A minibinder against a bacterial mRNA interferase

The binder covers a patch of a bacterial mRNA interferase made up of a short strand, the loops around it and parts of nearby helices. All structures and binding outcomes described here are predictions, with no affinity measurements behind them.

Target sequence: MVIQRGDVFWAELALATGSAPAGRRPVVVIQRDAINQSRFNSVVVVPLTSQIQHAHVSGNVLLHKNEANLPRPSVARATHVMVVDKSDLREKIGTLTRERLEEIVEAVCWVIGRGTITLPHELDTNEPWE

Starting binder, 79 residues: MRELTPEEETREYNRMIKTYSLPLFMALIEFFKGGGKDIERFLRRARLSPEDKRRFREILRNPRHFRFLKRLVESGGEQ

In the starting model, the binder's first helix lies across the strand. Its T10 rests on target L62, L63 and H64, its N14 and K18 hydrogen-bond to the target backbone, and its R11 forms a salt bridge with target E103. The second helix covers target Q53 and H56, and the fifth meets target I52, L62 and P73. Each mutant is made from the best design so far and compared with it, and replacements always refer to binder residues.

The K18L and V73L mutant is predicted to bind much more weakly than the start. K18 hydrogen-bonds to the backbone of target A55 and N60, which a leucine side chain cannot do, while V73 sits against target I52, where extra bulk may fit poorly. The mutant cannot be placed reliably on the target, so both explanations are inferences.

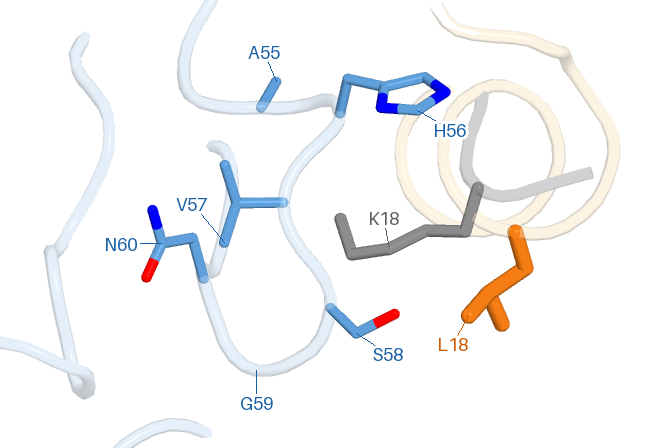
K18L beside target A55, S58 and N60, with the binders superimposed, the old side chain in gray, the new one in orange and target residues in blue. These views use one predicted model apiece and draw its polar contacts as dashes; only those that persist from model to model count as bonds in the text.

With P6E and E12Y, predicted binding is greatly improved. Binder position 6 touches target H64 either way. E12 has no stable partner, whereas Y12 lies against T125, E127, P128 and W129 in the target's C-terminal tail and hydrogen-bonds to the T125 backbone. Binder L4 and Y13 also gain contact with the tail. The broad aromatic ring probably gives this loop a surface to settle on, although the replacements are not tested separately. Both are carried forward.

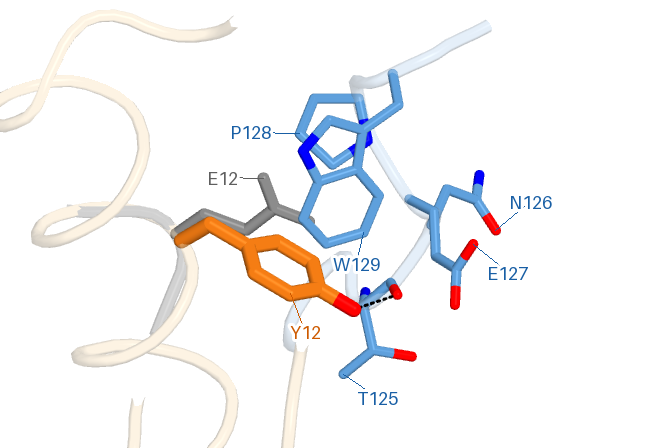
E12Y with target residues T125 through W129, the two binders superimposed.

Combining M1V with R64K gives a much lower predicted affinity. Binder M1 only grazes target W129, while binder R64 lies against it. Arginine's flat guanidinium group may suit the indole ring better than lysine's amine, but there is no dependable model of the mutant complex to explain so large a loss.

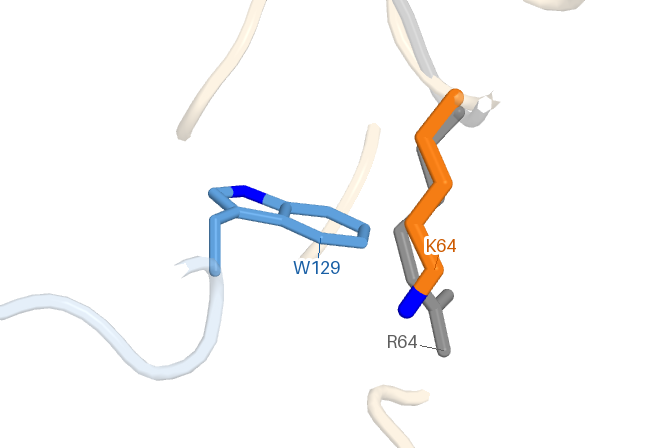
R64K next to target W129.

The Y13E and R15K mutant underperforms by a wide margin in silico. Both original residues engage the target's tail: Y13 touches W129, and R15 lies along L123 and hydrogen-bonds to the D124 backbone. Glutamate puts a negative charge near an already acidic segment, and lysine may not reproduce arginine's hydrogen bond. Either could matter, as the mutant's placement is uncertain.

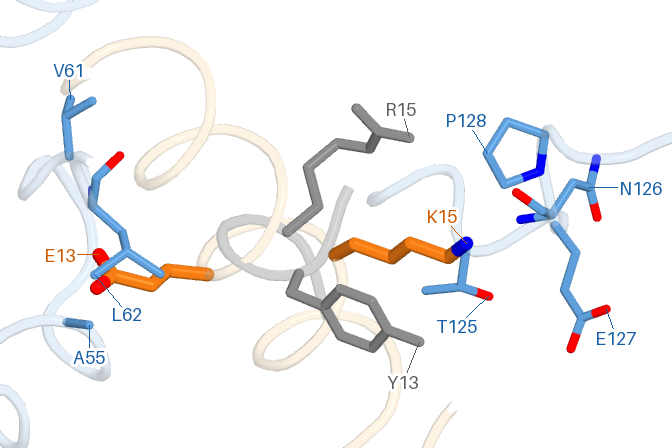
Y13E and R15K overlaid near target L62 and T125 through P128.

Y20L together with S75E is predicted to bind more tightly. Binder position 20 bonds to target H56 through its backbone, and leucine preserves this. E75 keeps serine's contact with target P73 and adds a backbone hydrogen bond to target R72. That may outweigh the loss of binder M16's contact with target T125 and of binder L22's backbone bond to target H56, though leucine could also contribute. Both replacements join the best design so far.

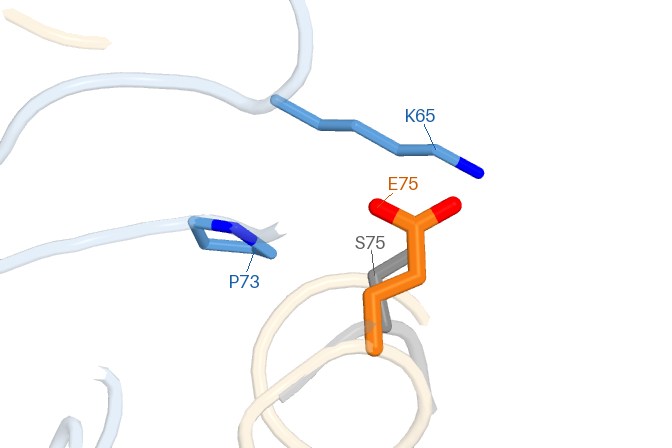
S75E beside target K65 and P73.

The pair Y12M and E75F is expected to hurt binding badly. Methionine makes none of tyrosine's lasting contacts with the tail, and binder L4 and R15 lose contacts there too, although binder M16 reaches target W129. F75 lies against target K65 and P73 but lacks the bond to target R72. A flexible hydrophobic chain seems a poor substitute for the ring at position 12.

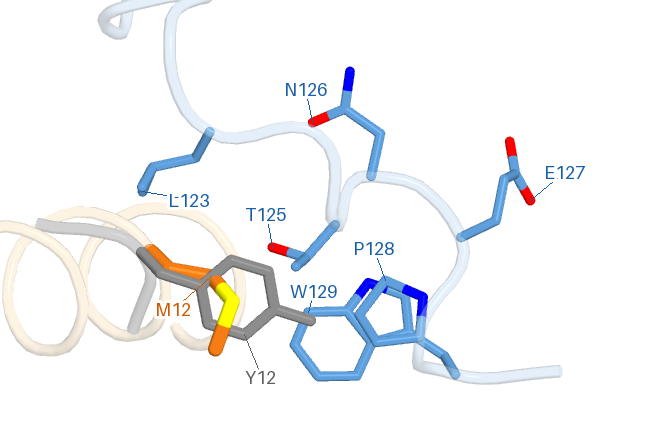
Y12M among target L123 and T125 through W129.

For Y12E with I17K, predicted binding is sharply reduced. The mutant removes the ring that supports the target's tail and puts a charge where I17 rests on target A55 and H56. No credible bound arrangement emerges, plausibly because both sites lose nonpolar packing.

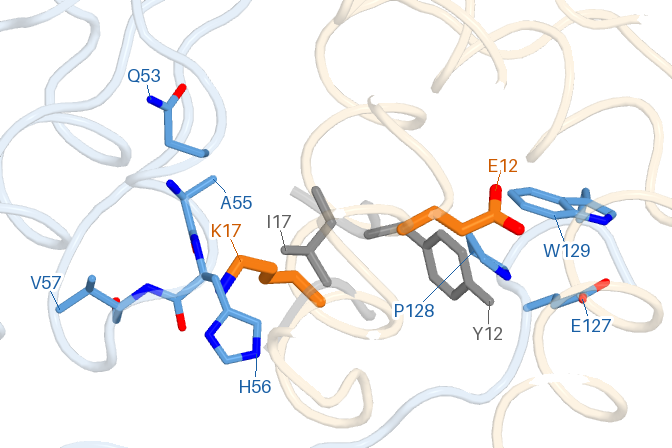
Y12E and I17K overlaid near target A55, H56, P128 and W129.

The T10V and E75S mutant has a lower predicted affinity. Valine, close to threonine in shape, keeps the contacts with target L62, L63 and H64. Serine still touches target P73, but the backbone bond to target R72 disappears. This fits a useful role for E75, though losing threonine's hydroxyl may also carry a cost.

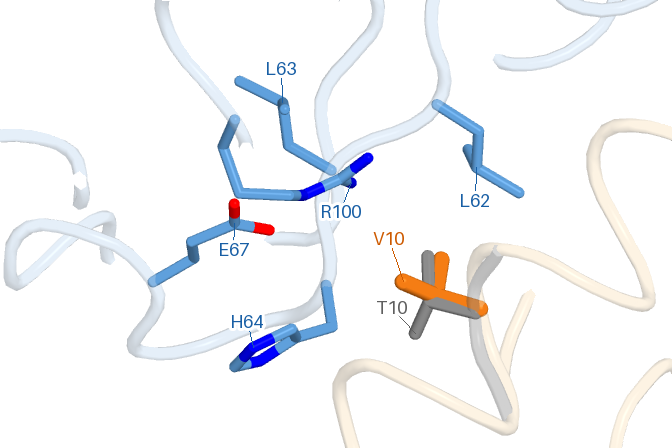
T10V against target L62, L63 and H64.

When Y12E is paired with E75S, the mutant is predicted to bind far more weakly. E12 finds no lasting partner, binder L4 leaves target W129, and binder R15 leaves target L123 and D124. The bond to target R72 is again missing. Since the previous mutant also carries E75S and suffers less, the loss of Y12 probably accounts for most of the drop.

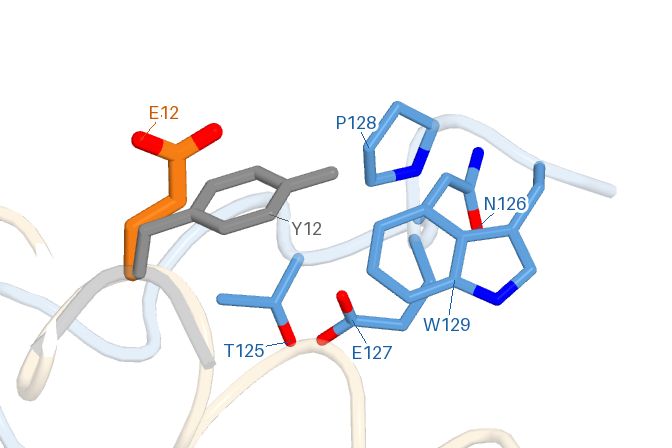
Y12E facing target T125 through W129.

L4S with N14F strongly underperforms in silico. Serine gives up leucine's hold on target P128 and W129. Phenylalanine spreads over target N60, V61 and L62, but cannot make asparagine's hydrogen bond to the L62 backbone. Binder T10, R11 and Y12 each lose some packing, suggesting that the ring unsettles the helix. New interactions, including a salt bridge from binder E75 to target K65, do not compensate.

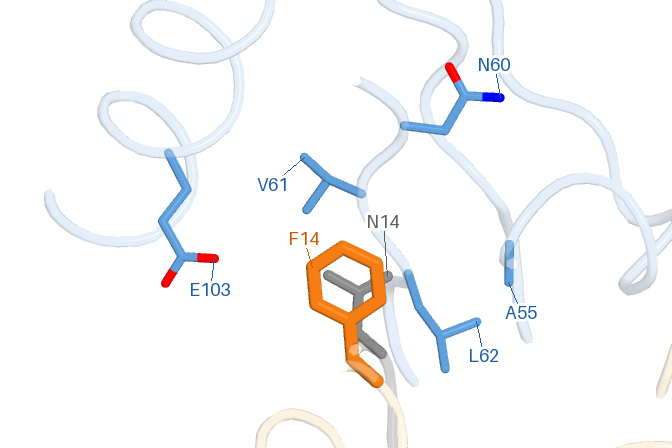
N14F beside target N60, V61 and L62.

Predicted affinity is much lower for N14L with H65I. Leucine is about the size of asparagine but has no amide to bond with the backbone of target L62. Isoleucine likewise cannot replace the hydrogen bond from binder H65 to target E127, and it removes a ring lying against target W129. With no trustworthy placement for the mutant, either loss remains a possible cause.

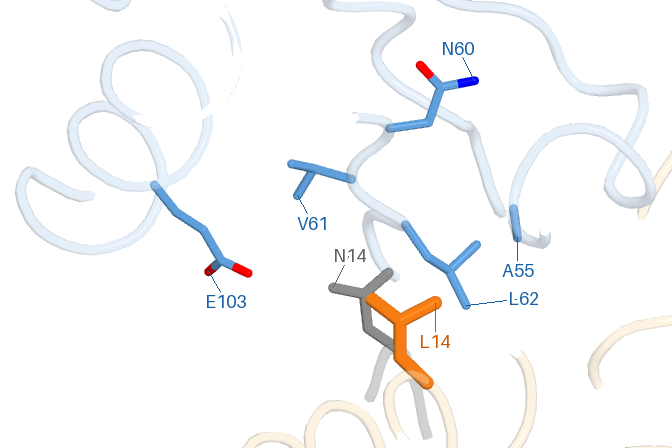
N14L near target N60, V61 and L62.

E6H and E7V leave predicted binding essentially unchanged. H6 adds a hydrogen bond to target H64, and V7 keeps the contact with target R100 while removing a negative charge near target E67 and E99. Both look favorable, so the contacts do not explain the lack of gain. The best design so far retains E6 and E7.

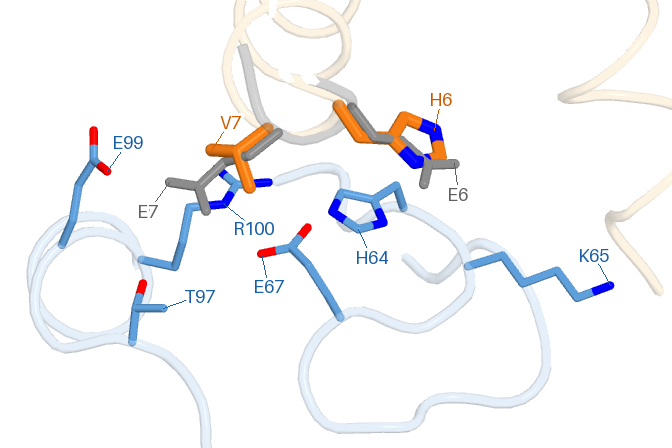
E6H and E7V with target H64, E67, E99 and R100.

The N14F and S21L mutant is predicted to bind much more weakly. Binder S21 only brushes target H56, whereas N14 bonds directly to the target strand. The complex cannot be modelled with confidence, but the earlier replacements at position 14 point to the missing amide as the likelier cause.

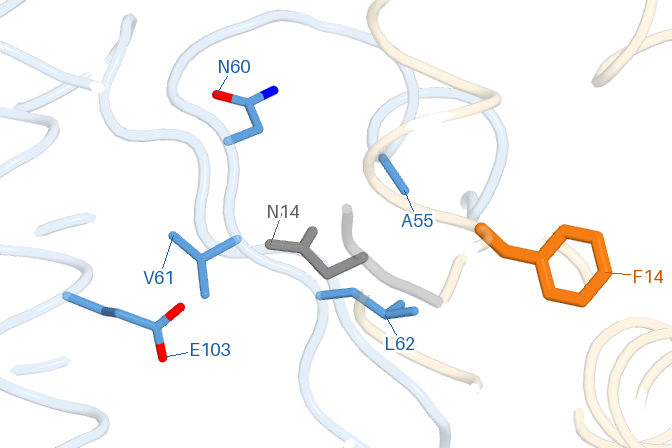
N14F overlaid near target A55, N60, V61 and L62.

With E6Q and Q79M, predicted affinity stays about the same. Q6 gains a hydrogen bond to target H64, while the binder's terminal residue loses its backbone bond to target Q51 and now only skims it. The effects may cancel, or both positions may matter little. Neither replacement is kept.

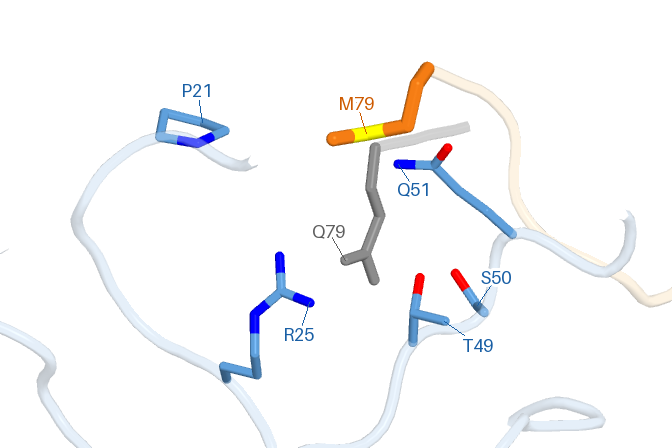
Q79M near target T49, S50 and Q51.

N14S combined with E75G is expected to hurt binding. Serine still touches target L62 but does not bond to its backbone, perhaps being too short. Glycine keeps the backbone bond to target R72 and loses the packing on target P73. The decline is milder than in mutants carrying leucine or phenylalanine at position 14, so a small polar residue may be better tolerated, although the accompanying replacements differ.

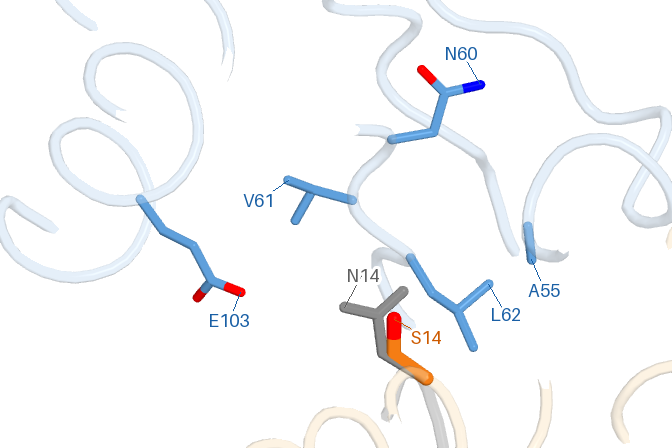
N14S beside target N60, V61 and L62.

Predicted binding is greatly reduced by I17E with L22D. Binder I17 and L22 both press against target H56, and I17 also meets target A55. Carboxylates are costly to bury and offer less nonpolar surface, which may be why this mutant has no well-defined position on the target.

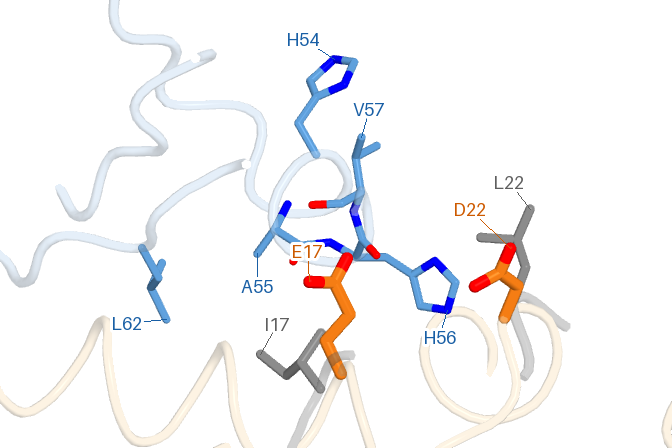
I17E and L22D overlaid around target A55, H56 and V57.

The Y12M and E78R mutant underperforms heavily in silico. Neither new side chain holds a stable contact, and the binder shifts on the target. E78 has only a glancing contact with target S50 and Q51 to lose. Replacing Y12, however, again coincides with binder L4 and R15 losing tail contacts, suggesting that tyrosine organizes this whole patch.

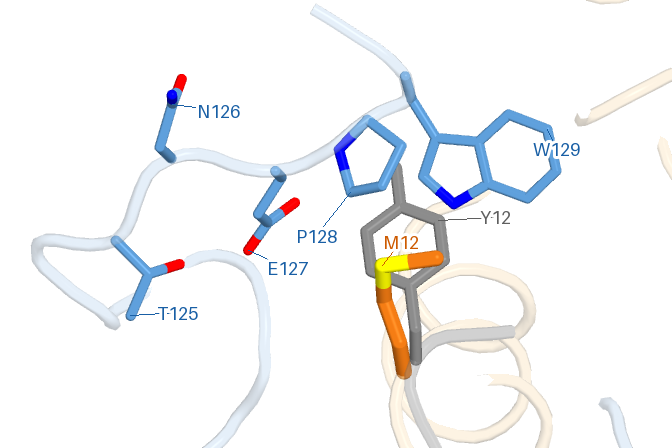
Y12M alongside target T125 through W129.

T10S with L22R lowers predicted affinity. Lacking threonine's methyl group, serine loses target L62 and L63, though it keeps target H64 and hydrogen-bonds to target R100. R22 still lies against target H56 and adds a backbone bond to it. Binder L72 also leaves target L62, so the new polar contacts apparently fail to repay the thinner cover over the strand.

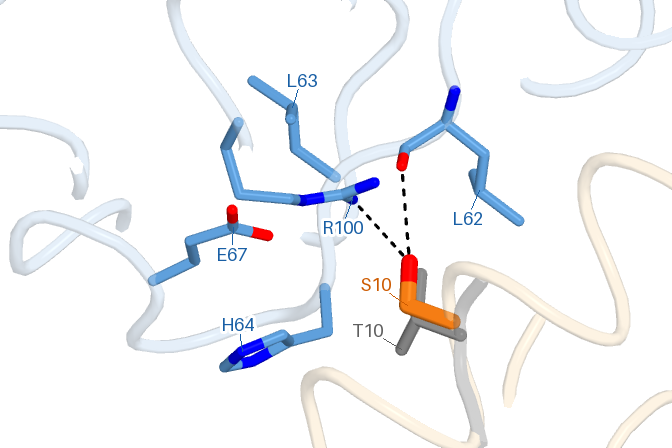
T10S with target L62, L63, H64 and R100.

The K18T and E78L mutant is predicted to bind more weakly. The short threonine makes only faint contact around target A55 to S58, without lysine's bonds to the backbone of target A55 and N60. L78 scarcely reaches target I52 and Q53, and binder R15, T19 and N62 lose interactions with the tail. As with K18L, the result is consistent with a need for a long hydrogen-bond donor at position 18.

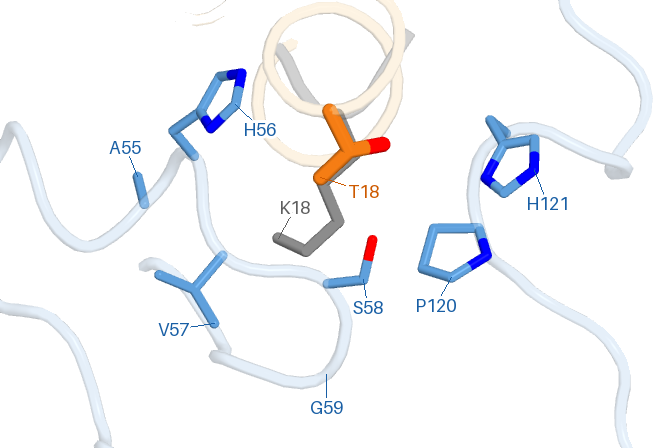
K18T near target A55 through G59 and P120.

The best design overall carries P6E, E12Y, Y20L and S75E. It is predicted to bind much more tightly than the start, and its interface is modelled with confidence.

Final sequence: MRELTEEEETRYYNRMIKTLSLPLFMALIEFFKGGGKDIERFLRRARLSPEDKRRFREILRNPRHFRFLKRLVEEGGEQ

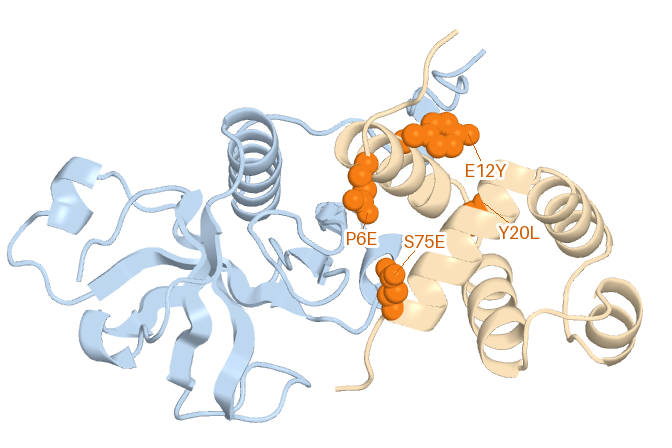
The whole complex, with the target in pale blue, the binder in pale orange and the side chains of P6E, E12Y, Y20L and S75E as orange spheres.

The predictions favor a binder that holds both the target strand around L62 and the tail from L123 to W129. Because replacements come in pairs, the preferences at single positions are inferred. The most consistent are tyrosine at binder position 12, whose ring lies against the tail, and asparagine at 14, whose amide bonds to the strand's backbone. Binder L4, R15, R64 and H65 add support along the tail.

Elsewhere on the binder, the models favor threonine at 10 to cover the strand, lysine at 18 to reach the target backbone, nonpolar side chains at 17 and 22 around target H56, and glutamate at 75 beside target R72 and P73. Binder positions 6, 7 and 79 appear tolerant. The changes predicted to be worth avoiding are trading the ring at 12 for a flexible or acidic chain, placing bulky hydrophobic residues at 14, removing the donor at 18, and putting charges into the nonpolar cover over target H56.